Target, adenosylcobinamide kinase from Clostridia: MILVTGGSSQGKREFVRQYLGEQDADGFVWTEGEKASWEEFMDGRFCRDFQLFVRRVMEGSAGPSCRERKGLSTDQILEQLLEELLAGPKNRVLVTDEIGCGIVPAEAFERLYREETGRLCCRIAGEAEEVWRVCCGAGMRIK

Starting design, a 72-residue minibinder: MSEEQIEKLRRFIDFLRKQGEYDYAENFEAVIEALEKGMEVHIDQDFMDELLEMAEKDPKAAIKKLKRVLAN

The two are predicted to dock like this:
């Protein structure tokens, strides 16, 4: 897996298309963290807006099947998210916005969301083969 | 990575600061730091050349193009 990070509006999608996308005849299709179901995201090769997918999971608007969610805490669901994500496509490129820069949010959910997304990204970066930070359209290899 | 790449980036940083785009200028400085440290960096040189040329002729159009492309 390759992890791609960077601030909002830094050109992360175009960086992936240009430098990390394989030139396969099957075309390049984004799996969207804002819209994808749990199954769609876990099967996606090129996934973007991971931070928005995490938010939807924490809000309860995305997740494993209703039967699988019954009796599970948010922490247990996020642990399952990480497990399935890492067990998915070996050639996955995962794109996320960096959250946690700037002012600490006043609302408890927003603080928890920032903390949990940061923990997930750190654990993903530990397992990823490559980690990139994109600044102003330039990709800088961290790992 | 060439000294020419760094010089082009510095020229564009100077342009951004003159236009009051300090956040973008700082982000481009981070790219220069990565290049100077010998990190693996990938930059679209044709895009940078276009922006530099545009900045001389139409500064506001250059900023608008930068922001539009970076939204992707």
């Amino acid at each position: 897996m390759i992890l791609v990070t960077g601030g909002s509006s830094q050109g992360k999608r175009e960086f992936v298309r240009q430098y990390l996308g394989e030139q396969d005849a099957d075309g390049f299709v984004w799996t969207e963290g804002e819209k994808a179901s749990w199954e769609e995201f876990m099967d996606g090769r090129f996934c973007r807006d991971f931070q928005l997918f995490v938010r939807r999971v924490m809000e309860g608007s995305a997740g494993p099947s209703c039967r699988e969610r019954k009796g599970l805490s948010t922490d247990q669901i996020l642990e399952q998210l990480l497990e399935e994500l890492l067990a998915g496509p070996k050639n996955r490129v995962l794109v996320t916005d960096e959250i946690g820069c700037g002012i600490v949010p006043a609302e408890a959910f927003e603080r928890l969301y920032r903390e949990e997304t940061g923990r997930l990204c750190c654990r993903i970066a530990g397992e990823a083969e490559e980690v990139w930070r994109v600044c102003c359209g330039a990709g800088m290899r961290i790992k | 990575m060439s000294e020419e790449q760094i010089e082009k980036l510095r020229r564009f940083i100077d342009f951004l600061r003159k236009q009051g785009e300090y956040d973008y200028a700082e982000n481009f400085e981070a790219v220069i730091e990565a290049l100077e440290k010998g990190m693996e960096v990938h930059i679209d040189q044709d895009f940078m050349d276009e922006l530099l040329e545009m900045a001389e002729k139409d500064p506001k159009a250059a900023i608008k193009k930068l922001k539009r492309v970076l939204a992707n």

The site has two main parts. One is the target's S9 to G11 loop and the helix after it. The other is a hairpin running from W132 to I142, with C136 at its turn. The binder's second helix lies against the hairpin, its loop around E40 and H42 pairs backbone to backbone with target R141 and G139, and its C-terminal residues hydrogen bond to target Q10, G11, R13 and E14. The structures here are models, so every effect on binding is a prediction rather than a measurement.

## Variant 1: position 14

Swapping D to S at position 14 leaves predicted binding unchanged. Neither residue makes steady contact with the target from this spot in the binder's first helix. The starting sequence remains the working design.

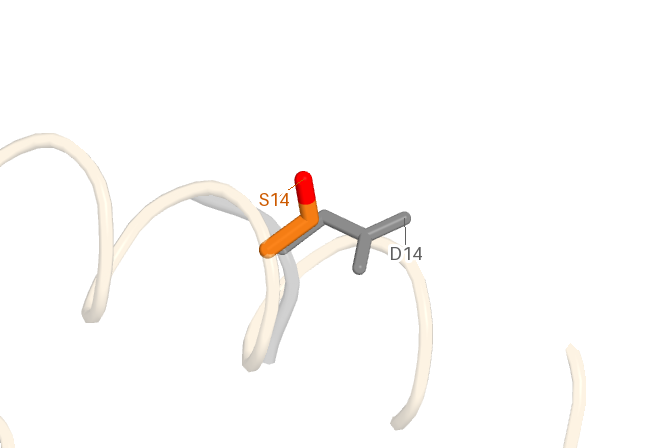
D to S at position 14, old side chain in gray and new in orange, with no target residue (blue in these close-ups) near enough to draw. Only one of the repeated predictions is pictured each time, with dashes for its possible hydrogen bonds; the description keeps to bonds found in a majority of the models.

## Variant 2: position 23

D to E at position 23 comes out about level in the prediction. The swap lengthens an acidic side chain in the second helix, but neither version engages the target, and D stays.

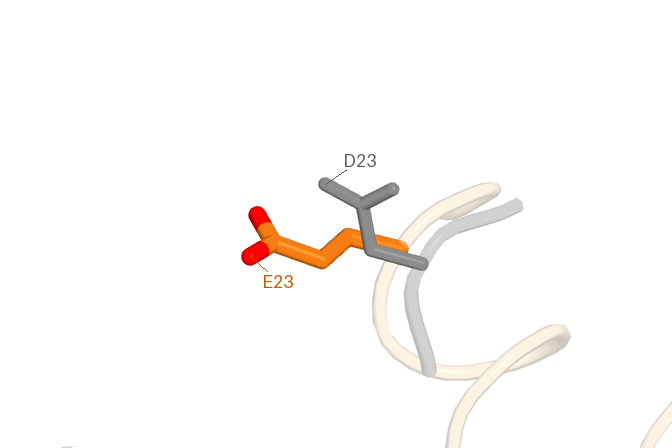
D to E at position 23, with no target residue close enough to show.

## Variant 3: position 61

A to K at position 61 is expected to make little difference. The long, charged lysine in the fourth helix finds no more of a partner on the target than alanine does, so it is not kept.

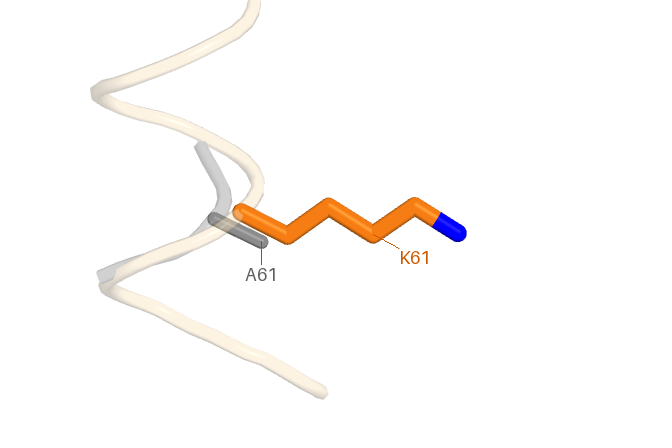
A to K at position 61, with no target residue in range.

## Variant 4: positions 70 and 72

With L to G at position 70 and N to S at position 72, predicted binding is reduced. Binder L70 rests against target Q10 and C136 and makes backbone hydrogen bonds with Q10 and G11, whereas glycine has only a backbone bond to target S9. At position 72, backbone bonds with target R13 and E14 dwindle to a brush with R13, and binder A71 loses its bond to R13 too. The whole C-terminal end seems to loosen, though the two swaps cannot be judged separately. Both are dropped.

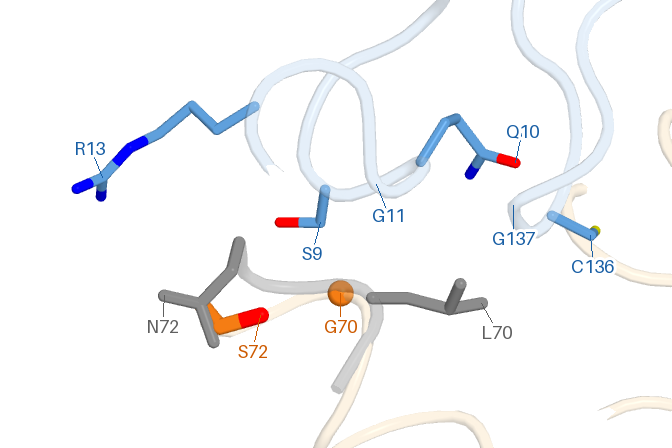
L to G at position 70 and N to S at position 72, near target S9, Q10, G11, R13 and C136.

## Variant 5: position 68

R to K at position 68 has no clear effect on predicted binding. The swap preserves a positive charge in the fourth helix, and neither residue holds a contact with the target. R stays.

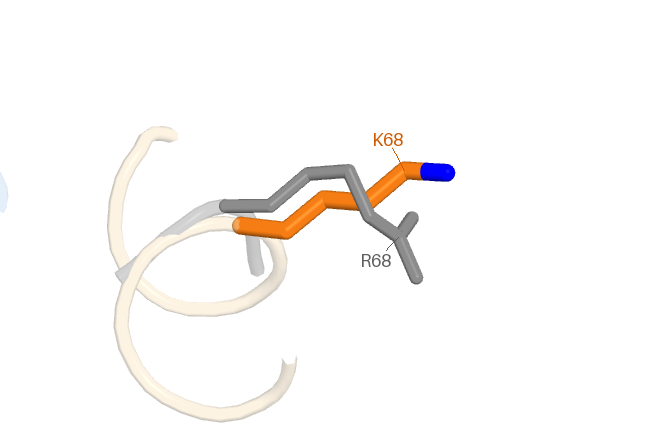
R to K at position 68, with no target residue near enough to appear.

## Variant 6: positions 40 and 42

E to D at position 40 plus H to Q at position 42 is predicted to bind about as well as the working design. The shorter D40 loses the salt bridge to target R141 and the packing against W132. Binder Q42 keeps histidine's contacts with target Y19 and W132 and adds F15, while binder N27 loses its hydrogen bond to target Q10. The loop's backbone pairing survives, which may be why the swaps are tolerated, although gains and losses could also cancel. Neither is kept.

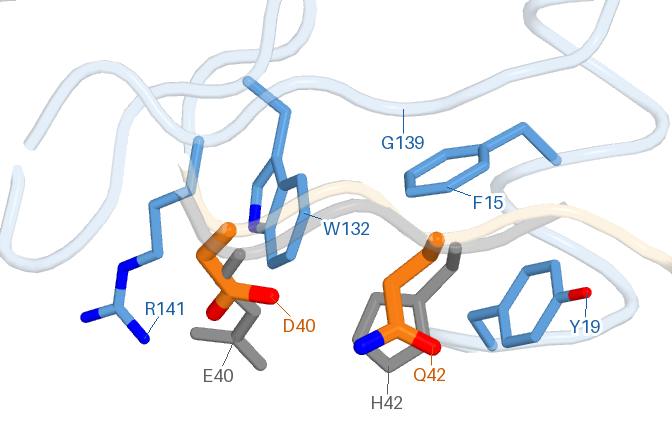
E to D at position 40 and H to Q at position 42, with target F15, Y19, W132, G139 and R141.

## Variant 7: position 30

Predicted binding is unchanged by A to S at position 30. Alanine, in the second helix, only grazes target M140. Serine also comes near R133 and C135, but it seems too small or too polar to pack against them. The working design keeps A.

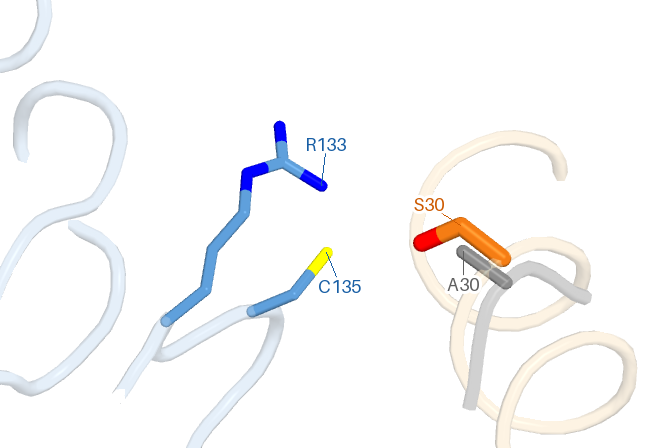
A to S at position 30, beside target R133 and C135.

## Variant 8: positions 42 and 44

H to W at position 42 with D to N at position 44 comes out ahead in the prediction. Histidine lies against target Y19 and W132, while the larger tryptophan covers F15, Q18 and Y19 on the target helix and keeps the backbone bond to G139. Binder D44 hardly reaches target Q18 and Y19, but N44, whose amide can donate as well as accept, hydrogen bonds to Q18.

A fuller fit against that helix plausibly outweighs the losses elsewhere, namely binder N27's bond to target Q10 and binder V41's packing against target M140. Neither swap can take the credit alone, and both enter the working design.

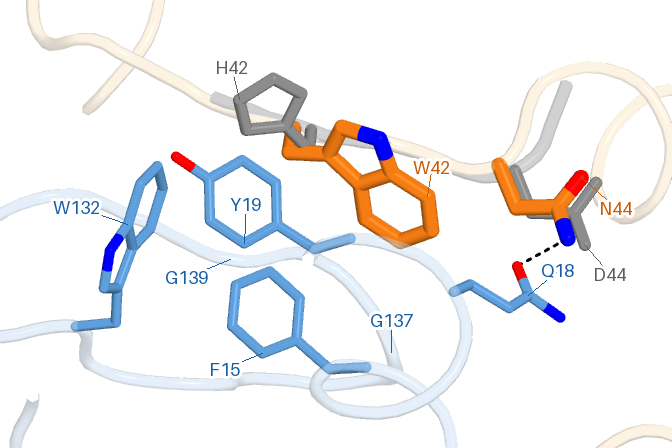
H to W at position 42 and D to N at position 44, with target F15, Q18, Y19, W132 and G139.

## Variant 9: position 27

With N to G at position 27, the binder is predicted to bind more tightly. Asparagine in the second helix presses against target C135 and C136, and glycine only skims them, so no added contact explains the gain. Perhaps removing a polar side chain relieves crowding or avoids burying an amide that has no partner. G27 is carried forward.

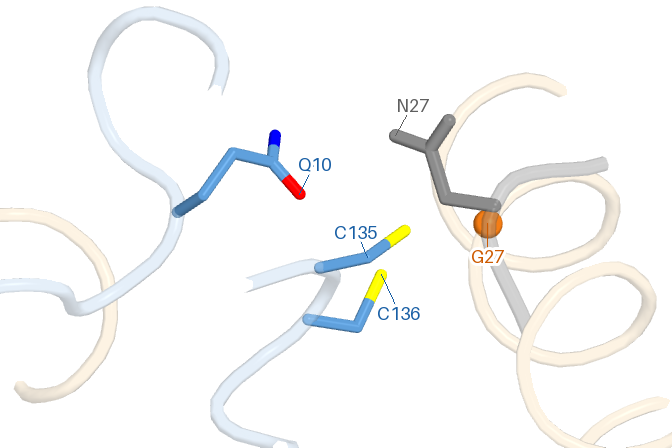
N to G at position 27, facing target Q10, C135 and C136.

## Variant 10: position 40

E to I at position 40 is expected to neither help nor hurt. Isoleucine gives up the salt bridge with target R141 but retains the backbone bond to it and the packing against W132 and R141. That suggests the charge is dispensable at this loop position. E stays.

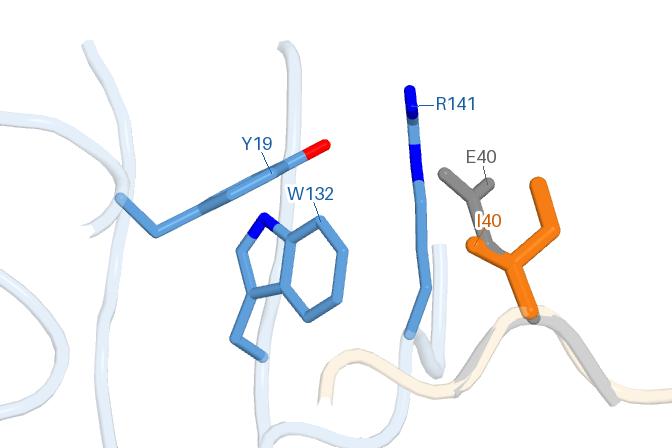
E to I at position 40, alongside target Y19, W132 and R141.

## Variant 11: positions 42 and 44

W to L at position 42 with N to T at position 44 falls far behind in the prediction. Leucine keeps the contacts with target F15, Y19 and G139 but trades Q18 for W132. Threonine hydrogen bonds to target Q18 and Y19, and binder I43 gains packing against target A138. These contacts do not explain such a large drop. Leucine may be a poor substitute for a broad aromatic ring, but the threonine could also be responsible. Both swaps are discarded.

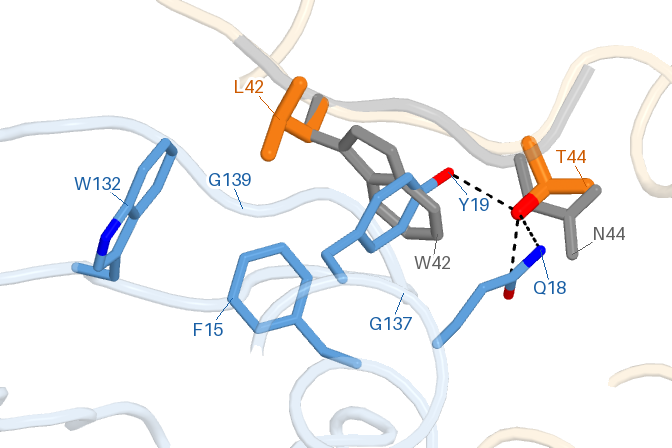
W to L at position 42 and N to T at position 44, with target F15, Q18, Y19, W132 and G139.

## Variant 12: position 71

A to L at position 71 is expected to hurt. Alanine's backbone hydrogen bonds to target R13, whereas leucine makes only glancing contact with S9 and R13. The extra bulk may displace the end of the fourth helix, and new packing between binder Y24 and target C136 apparently does not compensate. A71 stays.

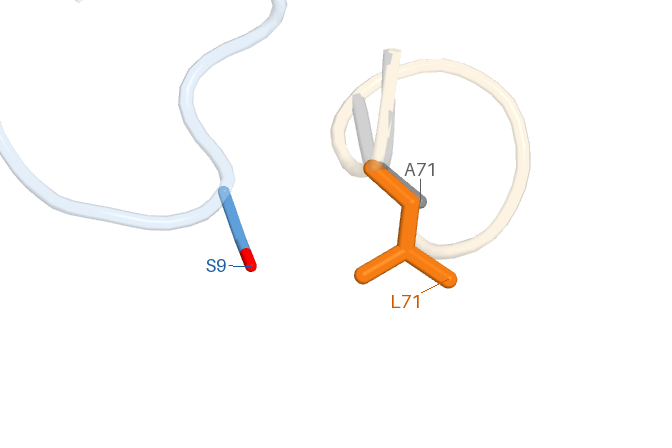
A to L at position 71, next to target S9.

## Variant 13: position 30

Predicted binding is improved by A to V at position 30. Alanine scarcely reaches target C135 and M140, while valine packs against both. Its branched hydrocarbon likely fills a gap beside these nonpolar, sulfur-containing side chains, which would also fit the neutral result for small, polar serine earlier. V30 joins the working design.

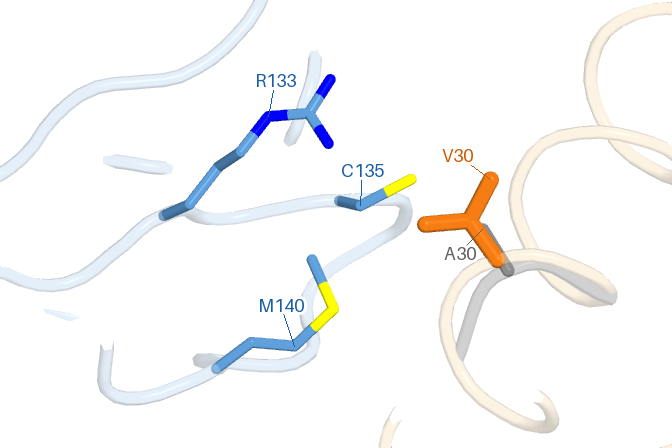
A to V at position 30, with target R133, C135 and M140.

## Variant 14: position 57

K to R at position 57 leaves the prediction about where it is. Neither basic residue has a lasting target contact from the third helix, and K is retained.

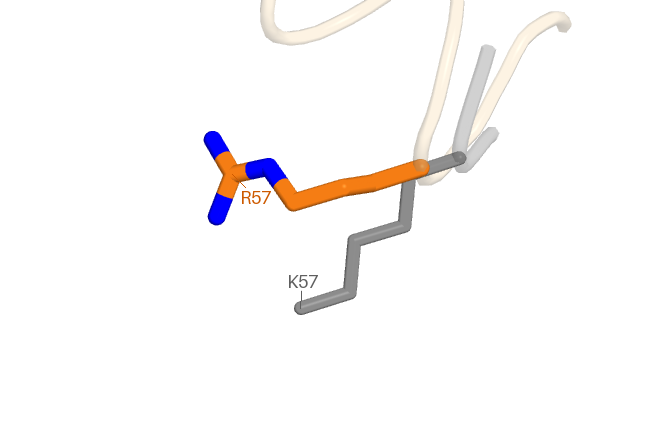
K to R at position 57, with no target residue close enough to draw.

## Variant 15: position 70

L to F at position 70 sharply reduces predicted binding. Phenylalanine touches more of the target, adding packing with G11 and G137, but the backbone bond to Q10 disappears. Binder Y24 also gains a hydrogen bond to the backbone of target S9 and packing against C136. The rigid ring may fit poorly between the target's loop and hairpin turn, shifting the binder's backbone at a cost the new contacts cannot repay. L70 stays.

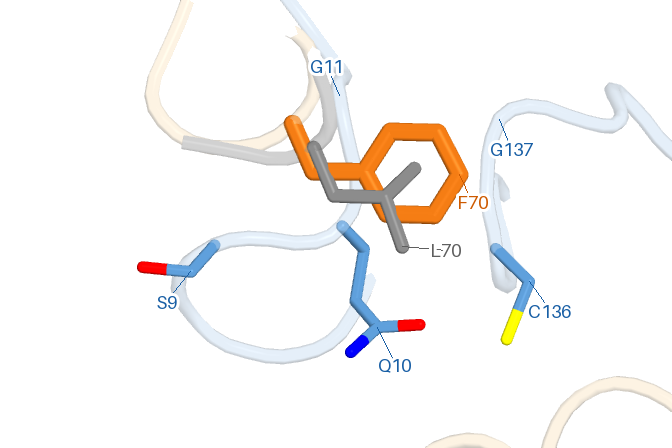
L to F at position 70, among target S9, Q10, G11, C136 and G137.

## Variant 16: position 72

The variant with N to W at position 72 is predicted to bind more weakly. In the working design, this terminal asparagine makes backbone bonds with target R13 and E14 and a further hydrogen bond to R13. Tryptophan merely leans on R13, which suggests that packing is a poor trade for hydrogen bonding in this polar spot. N72 is kept.

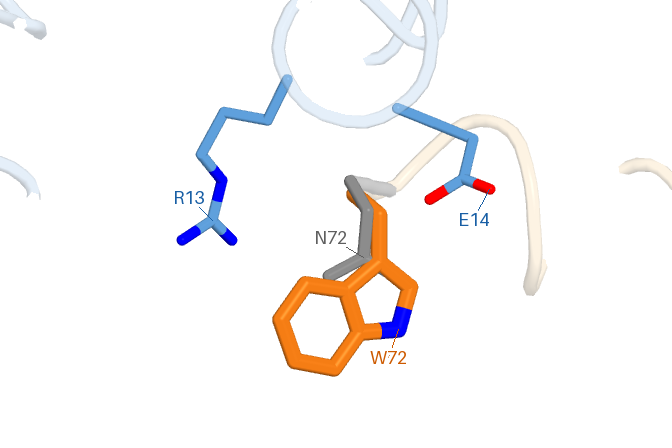
N to W at position 72, beside target R13 and E14.

## Variant 17: positions 24 and 70

Y to A at position 24 with L to E at position 70 is expected to hurt badly. Position 24, in the second helix, only brushes target C136 either way. E70 loses leucine's packing and backbone bonds, leaving faint contact with target S9, Q10, G11 and C136. Binder V31 also comes off target C135, and binder N72 loses a hydrogen bond to target R13. A charge in leucine's snug position is a plausible cause, though losing the tyrosine may contribute. Neither swap is adopted.

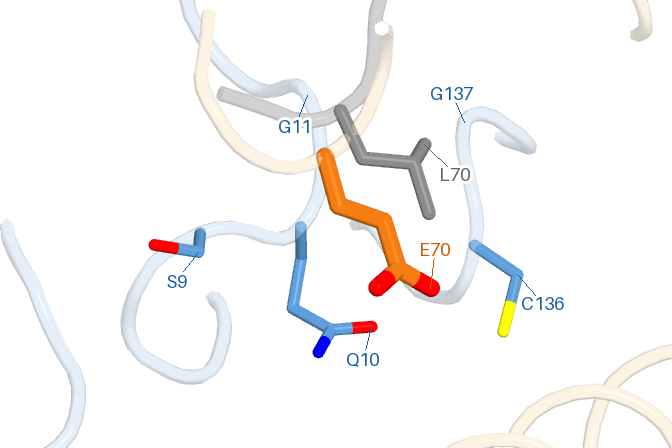
L to E at position 70, with target S9, Q10, G11, C136 and G137.

## Variant 18: positions 24 and 70

Y to M at position 24 with L to N at position 70 comes out behind in the prediction. Methionine packs against target C136, which tyrosine only grazes. Asparagine preserves leucine's backbone bonds to target Q10 and G11 and its packing partners, but binder V31 loses contact with target C135. Being neutral and close to leucine in size, asparagine may hold the geometry while offering less nonpolar surface, although its effect cannot be separated from methionine's. Both are dropped.

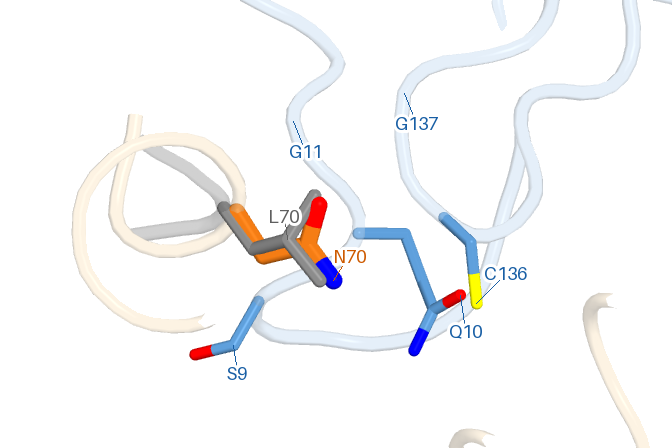
L to N at position 70, with target S9, Q10, G11, C136 and G137.

## The resulting design and what the target wants

The best design overall is variant 13: MSEEQIEKLRRFIDFLRKQGEYDYAEGFEVVIEALEKGMEVWINQDFMDELLEMAEKDPKAAIKKLKRVLAN

It carries N to G at position 27, A to V at position 30, H to W at position 42 and D to N at position 44. It comes out far ahead of the start in the prediction, and its interface is modeled with confidence.

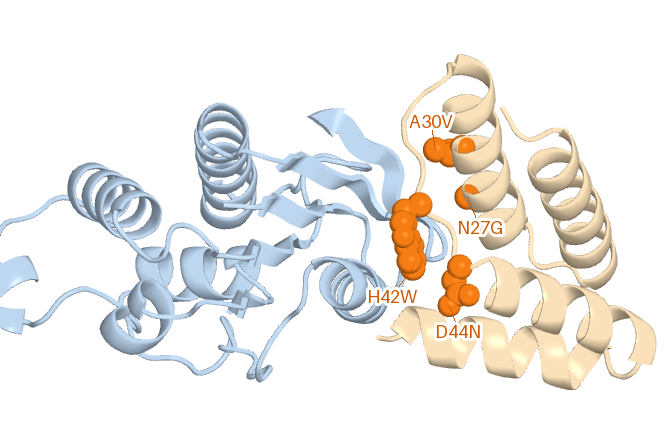
The final complex, with the target in pale blue, the binder in pale orange and side chains that differ from the start as orange spheres.

Against the target hairpin, the predictions favor a nonpolar helix face, with binder F28, V30, V31 and A34 covering target C135, C136, A138 and M140. Glycine is preferred to asparagine at position 27, and valine to alanine at position 30.

In the binder loop, they favor a large aromatic W42 together with the amide of N44 against target F15 and Q18, and they strongly disfavor the leucine and threonine combination. Backbone pairing with target G139 and R141 persists through the loop swaps, while the charge at binder position 40 appears optional.

At the C terminus, the predictions favor a medium-sized aliphatic L70, a small A71 and a polar N72, with backbone bonds to target Q10, G11, R13 and E14 intact. They argue against extra bulk at any of these three positions, and variants with glycine or a polar or charged residue at position 70 also fall behind, though each carries a second swap. The swaps tried away from the interface offer no predicted gain.